# Mutations in a nanobody designed against a Haloarcula protein

The target was the Halobacterial output domain-containing protein from Haloarcula.

Target sequence, possibly a single domain: MHIHSDESDEVDAERRYNRVLSAIYQQTSPMQRPGVTLETVCLTLVAHGSFERTGVKASLQAALDNDDAIAYKDEDGQLRFALLTDDSVDRLVAEYPEVADHDTIREYREDP

Starting nanobody, numbered sequentially along the chain: EVQLVESGGGLVQAGGSLRLSCVASGIGANTLAMAWYRQPPGNERDWVATILLRRLKYADSVKGRFTVSRDNAKNTLYLQMNSLEPEDTATYYCWDPFKRIWGQGTLVTVSS

Structure prediction before any mutation:
Amino acid sequence: MHIHSDESDEVDAERRYNRVLSAIYQQTSPMQRPGVTLETVCLTLVAHGSFERTGVKASLQAALDNDDAIAYKDEDGQLRFALLTDDSVDRLVAEYPEVADHDTIREYREDP
Amino acid sequence: EVQLVESGGGLVQAGGSLRLSCVASGIGANTLAMAWYRQPPGNERDWVATILLRRLKYADSVKGRFTVSRDNAKNTLYLQMNSLEPEDTATYYCWDPFKRIWGQGTLVTVSS
Repeated sequence: MHIHSDESDEVDAERRYNRVLSAIYQQTSPMQRPGVTLETVCLTLVAHGSFERTGVKASLQAALDNDDAIAYKDEDGQLRFALLTDDSVDRLVAEYPEVADHDTIREYREDP
Repeated sequence: EVQLVESGGGLVQAGGSLRLSCVASGIGANTLAMAWYRQPPGNERDWVATILLRRLKYADSVKGRFTVSRDNAKNTLYLQMNSLEPEDTATYYCWDPFKRIWGQGTLVTVSS
């Protein structure tokens, strides 16, 4: 029994986390609503067999818990995930004023 | 396409300070996610610090002595190293976990 199996799982989870954030960054349209859907992230990461859908969802939840990303509903009622960057926050507040009341957005804007 | 170039390494006495730079260049270069690693002579590459969006993490061995910062306008990541010890002697590399690219490294030698 190797104690290194737990370390290997943590390395894999860290790689998946970074790949999920990278996918949100790369697939976010500069011209439309900020962020992407879970399906977009999965098309990028699951289709090649590198990661499973369940793991991608876990990494998205971790990103929300860490305040690396925020989830919001778009005008079609779809859940989208945007990275917490100055650009995303500015666009979210401009396009979705109710998002400005979200604790994560308020804290981001108060912490320069 | 994107390249990372470290600089600022050199010879310094124990107790001294150095500031390393990592410049990201090329189309799509940014500093949203960057890390510092180091490789002591004859050893494996060790993680030093990560900046991911607004979150900073440091290896225990460098906490309180090393500080990561960035200048987004220059696409540059910095590693300020204070209270240097001979054990900090290593080649220091920057790493972009979103793009999965390494810099070429810069050598830091701390003499007693």

All structures and outcomes came from computational prediction, and none was measured in a laboratory.

## F98L

With F98L in CDR3, the nanobody was expected to be a much weaker binder than the starting design, which remained the incumbent. F98 had rested against target L21 and S22 and formed a backbone hydrogen bond to the serine. The variant could not be placed reliably on the target, perhaps because the smaller leucine offered too little packing surface in this background.

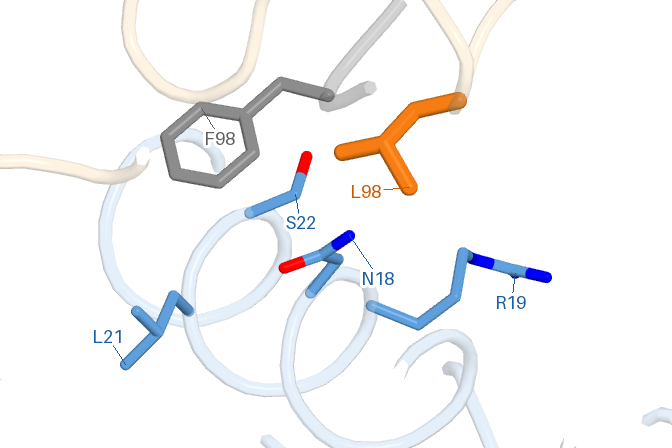
F98L is shown with target N18, R19, L21 and S22, with the old side chain in gray, the new one in orange and the target residues in blue. Here and below, any dashes link polar atoms that lie close in one sampled model; the text follows the consensus of the predictions, so the two can differ.

## R54N/R55A/R100L

Replacing three arginines through R54N/R55A/R100L gave a far weaker predicted binder, with no dependable binding geometry. In CDR2, R54 had hydrogen-bonded to the backbone of target Y108 and D111, while R55 had formed a salt bridge with target D68. R100, in CDR3, had merely sat near the like-charged target R19. Loss of the CDR2 contacts was the likelier cause, although the mutations were not separated.

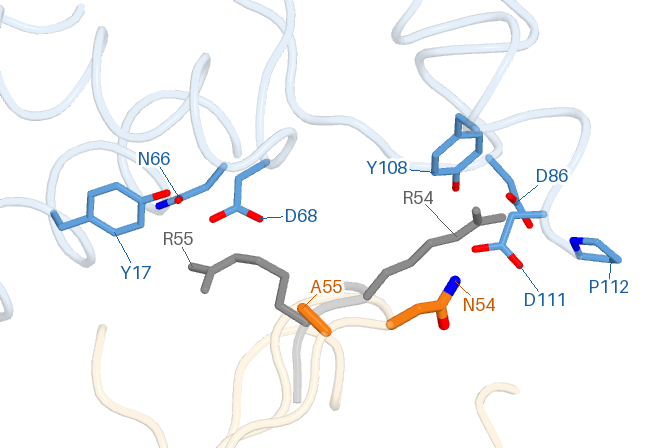
R54N and R55A are overlaid on the incumbent's pose near target N66, D68, Y108 and D111.

## R100A

The R100A variant was expected to bind about as well as the incumbent and was not kept. Alanine removed the positive charge beside target R19 but made no lasting contact of its own. Any repulsion between the two arginines therefore seemed to cost little.

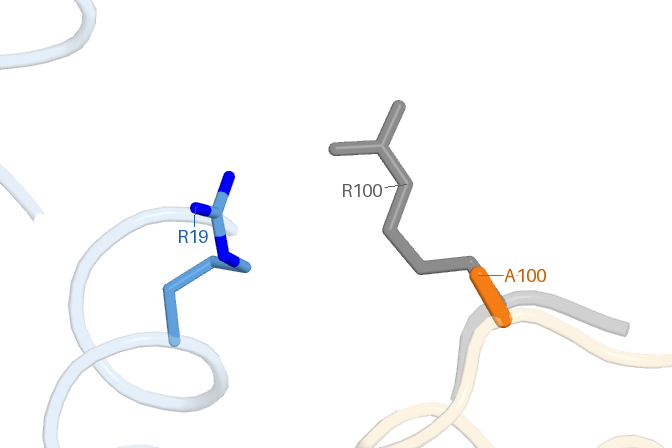
R100A is shown beside target R19.

## R55Y/R100A

Combining R55Y and R100A was predicted to make a much weaker binder. R55 had lain against target N66 and paired with target D68, and the variant yielded no trustworthy complex. Because R100A alone had been neutral, suspicion fell on R55Y, whose bulky, uncharged ring could not reproduce the salt bridge.

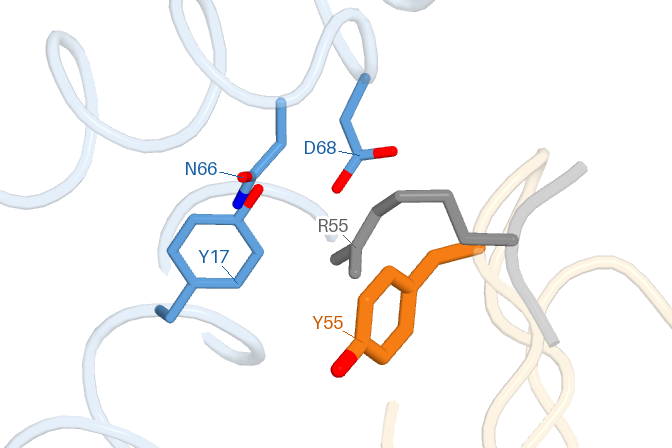
R55Y is superimposed on the incumbent's pose with target Y17, N66 and D68.

## R55D/F98L

A far weaker binder was expected from R55D/F98L, and its position on the target was uncertain. Aspartate put a negative charge where R55 had paired with target D68, plausibly turning attraction into repulsion. However, F98L alone had already been damaging, so the cost of the charge reversal could not be isolated.

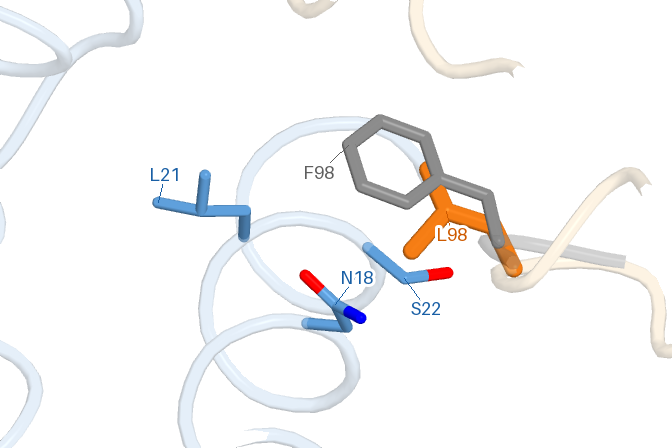
F98L is laid onto the incumbent's pose beside target N18, L21 and S22.

## L32V/R55V/P97Y

The L32V/R55V/P97Y variant was modelled as a much weaker binder and lacked a convincing placement. It shortened CDR1 residue L32, which had touched target Y25 and T85, and removed the charge that paired with target D68. It also put a large ring in place of P97, which had made no stable contact. Any of these changes could have contributed.

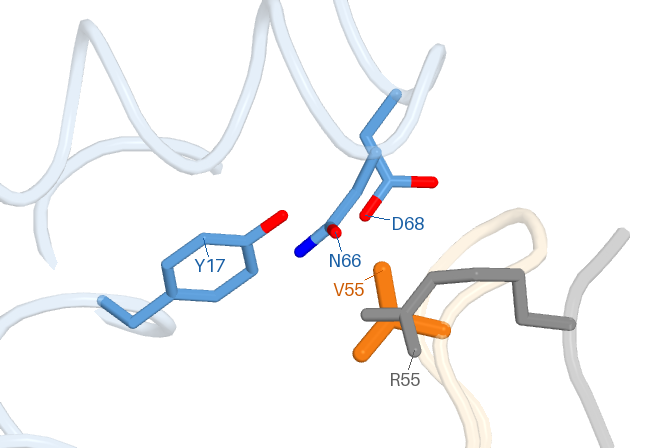
R55V is shown with target Y17, N66 and D68.

## L52Y/R54V/R55S

Changing CDR2 through L52Y/R54V/R55S was expected to produce a far weaker binder. L52 had nestled against target Y17 and L21, where tyrosine would need more room. Valine could not replace the side-chain hydrogen bonding of R54, nor serine the salt bridge of R55. No reliable complex emerged to distinguish these explanations.

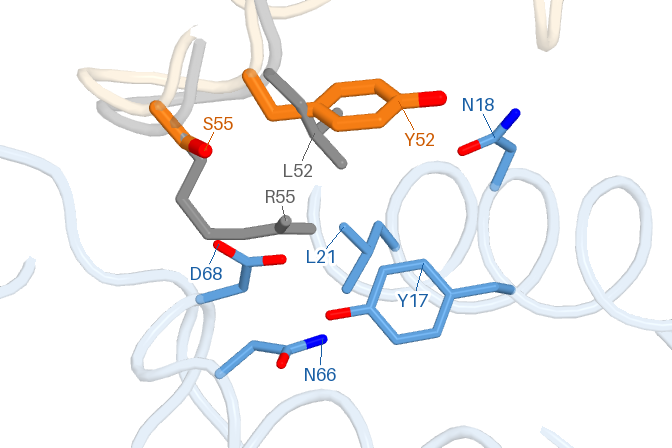
L52Y and R55S are overlaid on the incumbent's pose among target Y17, N18, L21, N66 and D68.

## R55K

R55K left predicted binding essentially unchanged, and the starting design remained the incumbent. Lysine kept the salt bridge to target D68 and hydrogen-bonded to the backbone of target N66. Elsewhere, binder N30 gained packing against target Y25, while L52 lost contact with target Y17 and F98 lost its hydrogen bond to target S22. Arginine thus appeared replaceable by another side chain able to engage the same partners.

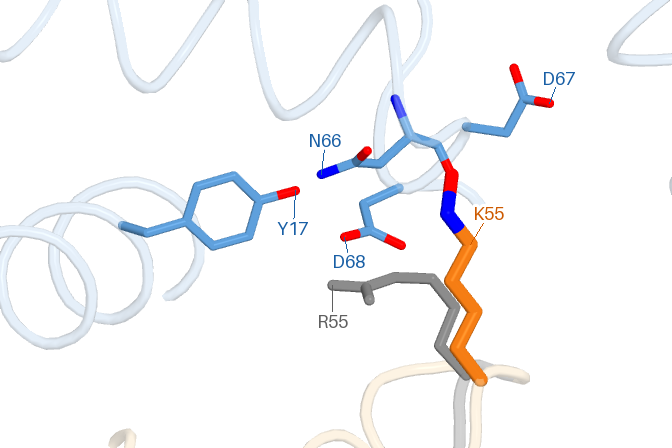
R55K is shown near target Y17, N66, D67 and D68.

## L32I/P97D

Neither a stronger nor a weaker binder was expected from L32I/P97D, which was set aside. D97 added a hydrogen bond to target N18, and I32 still touched target Y25 but no longer target T85. Packing against target Y17 and N66 also disappeared, as did the backbone hydrogen bond to target S22. The gain and the losses may have cancelled.

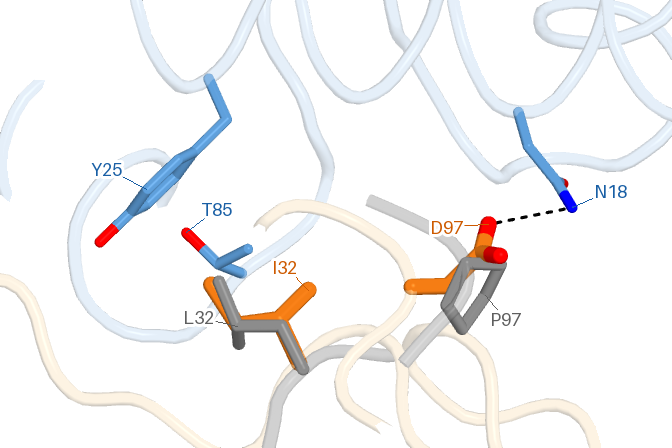
L32I and P97D are shown with target N18, Y25 and T85.

## P97L

The P97L variant was expected to be a stronger binder and became the incumbent. Proline had made no persistent contact, and leucine only grazed target N18, too little to explain the improvement directly. Because proline restricts the backbone, its replacement may have allowed CDR3 to settle more favorably against the target helix.

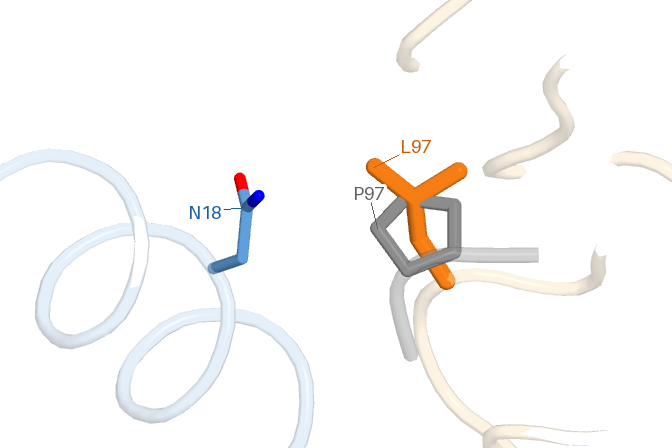
P97L is shown beside target N18.

## T31L/F98L

Added to the P97L design, T31L/F98L gave a stronger predicted binder, and both mutations were carried forward. L31, like the threonine before it, had no steady partner on the target. L98 preserved the packing that F98 made in the incumbent against target L21, Y25 and L83. It no longer packed against target S22 but kept the backbone hydrogen bond there and added one to target Q26. Binder L52, L97 and K99 gained packing against target D68, N18 and Y25, respectively.

F98L had been strongly unfavorable in the starting design, so its effect appeared to depend on L97, L31 or both.

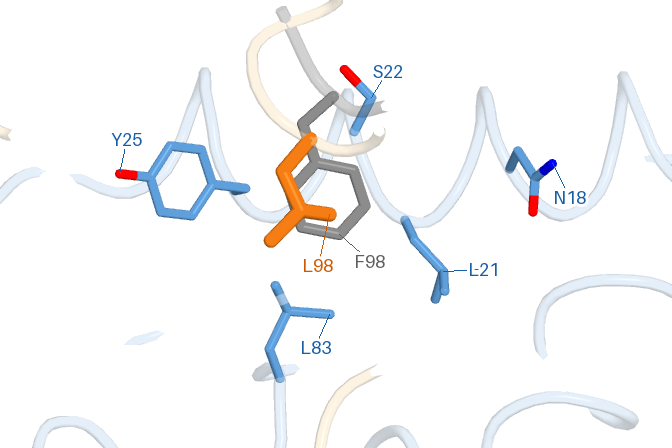
F98L is shown among target N18, L21, S22, Y25 and L83.

## A33G/R55H/L56I

A stronger binder was expected from A33G/R55H/L56I, which became the new incumbent. H55 exchanged the salt bridge with target D68 for a hydrogen bond, stayed against target N66 and added a hydrogen bond to that residue's backbone. Binder L52 lost its contact with target D68. Positions 33 and 56 had no stable target contact before or after, though they could have influenced loop shape. Histidine seemed to suit this polar site, but no single mutation could be credited.

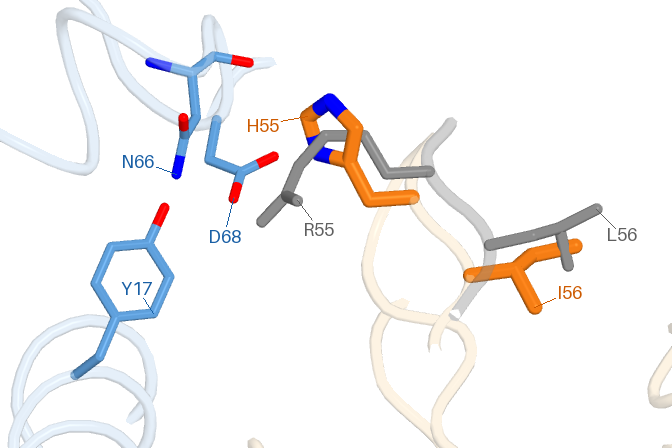
R55H and L56I are shown with target Y17, N66 and D68.

## R100D

R100D was predicted to make a weaker binder and was dropped. Despite their like charges, R100 lay against target R19 in the incumbent. The shorter aspartate formed no salt bridge there and only brushed target Q26. The lost packing may have mattered more than the relief of repulsion.

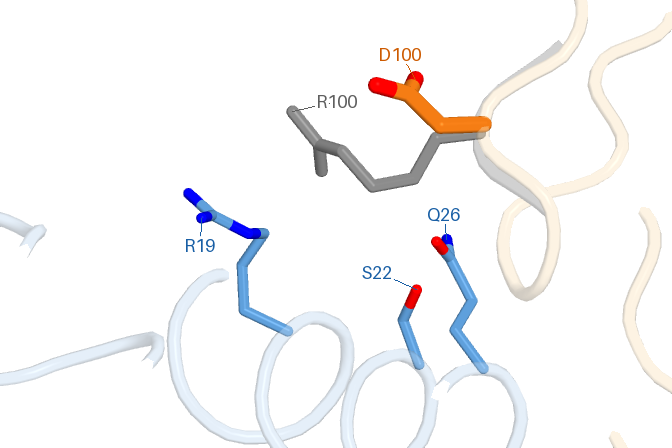
R100D is shown near target R19, S22 and Q26.

## L98Y

With L98Y, the nanobody was expected to be a much weaker binder. Tyrosine retained the local packing and backbone hydrogen bonds, but binder N30 and L32 lost their contacts with target Y25, and L53 lost its contact with target D68. Binder D60 also came near the like-charged target E10. Although L97 gained a backbone hydrogen bond to target S22, the larger side chain seemed to fit at the expense of the other loops.

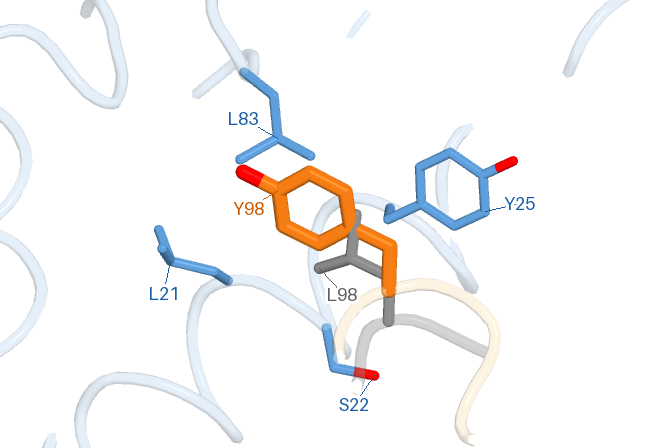
L98Y is shown among target L21, S22, Y25 and L83.

## L32S/L98K

The prediction for L32S/L98K was a far weaker binder with no credible docking arrangement. Both leucines had leaned on target Y25, with L32 also reaching target T85 and L98 reaching target L21 and L83. A small polar serine and a charged lysine probably matched this largely hydrophobic surface poorly, though their separate effects were unknown.

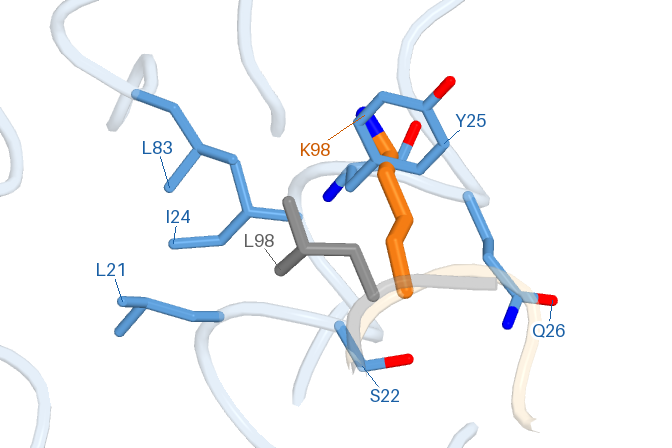
L98K is superimposed on the incumbent's pose near target L21, S22, I24, Y25, Q26 and L83.

## L32I/L52N

The L32I/L52N variant was expected to be a much weaker binder, and it shifted on the target. I32 made no lasting contact, while N52 traded leucine's packing against target L21 for glancing contacts with target Y17, N18, L21 and D68. Hydrogen bonds to target Y25, Y108 and D68 were also lost. The polar N52 was the likelier cause, since L32I had been tolerated earlier, albeit in a different background.

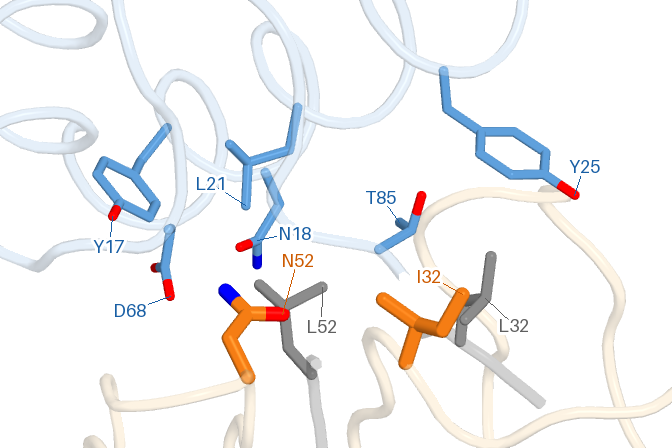
L52N and L32I are shown with target Y17, N18, L21, Y25, D68 and T85.

## K57R

No appreciable change in binding was predicted for K57R, and the incumbent was retained. K57 formed a salt bridge with target E14 in that design, and arginine preserved it. Either positive side chain appeared adequate.

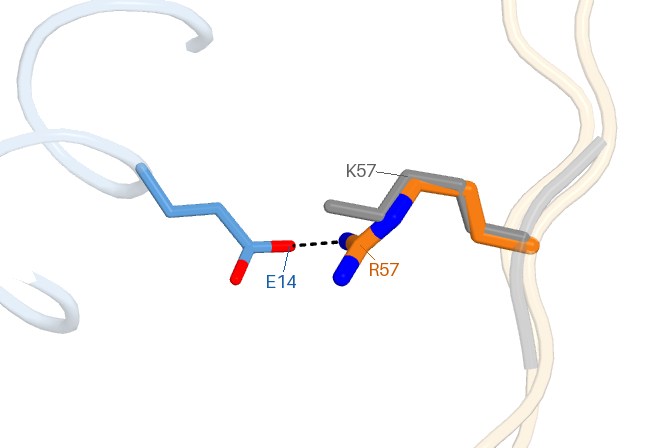
K57R is shown beside target E14.

## R54I/R100Y

A far weaker binder was expected from R54I/R100Y. Y100 hydrogen-bonded to target R19 and lay against target R19 and S22, and L98 gained packing against the same serine. I54, however, lost the hydrogen bonds to the backbone of target Y108 and D111, along with the packing against that tyrosine. These losses probably outweighed the CDR3 gains, although neither mutation was tested alone.

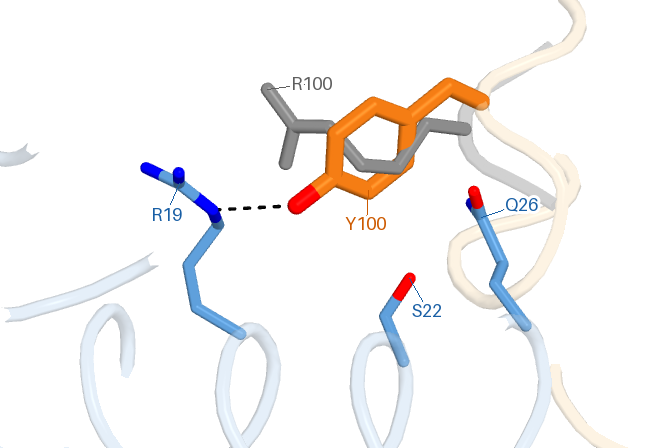
R100Y is shown with target R19, S22 and Q26.

## T31L/A33G/R55H/L56I/P97L/F98L

The best design overall carried T31L/A33G/R55H/L56I/P97L/F98L. It was expected to be a much stronger binder than the starting nanobody, and its interface was modelled with confidence.

Final sequence: EVQLVESGGGLVQAGGSLRLSCVASGIGANLLGMAWYRQPPGNERDWVATILLRHIKYADSVKGRFTVSRDNAKNTLYLQMNSLEPEDTATYYCWDLLKRIWGQGTLVTVSS

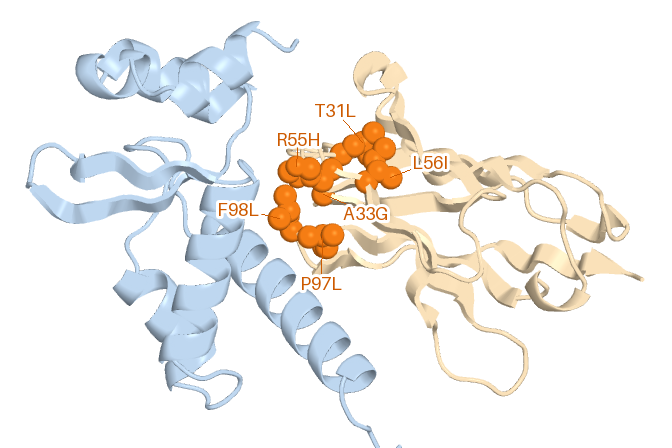
The whole final complex is shown with the target in pale blue, the binder in pale orange and the side chains that differ from the start as orange spheres.

## What the predictions favored

The predictions favored hydrophobic side chains against target L21, Y25 and L83, a surface covered by binder L32, L52 and L98. Binder N30 and K99 added hydrogen bonds to target Y25. Leucine at position 97, beside target N18, was the only mutation that helped on its own, and leucine at 98 was accepted only alongside L97 and L31.

In CDR2, the favored designs kept R54 against the backbone of target Y108 and D111, L53 against target D68, and a positive residue at 57 facing target E14. Position 55 suited a hydrogen-bond donor able to engage both target N66 and D68: arginine, lysine or, in the best design, histidine.

The predictions argued against tyrosine at binder position 98 and aspartate at 100, even though the latter removed a like-charge pairing. Evidence from combined mutations also discouraged replacing R54, putting polar or charged residues in place of L32, L52 or L98, and using small, acidic or tyrosine side chains at 55.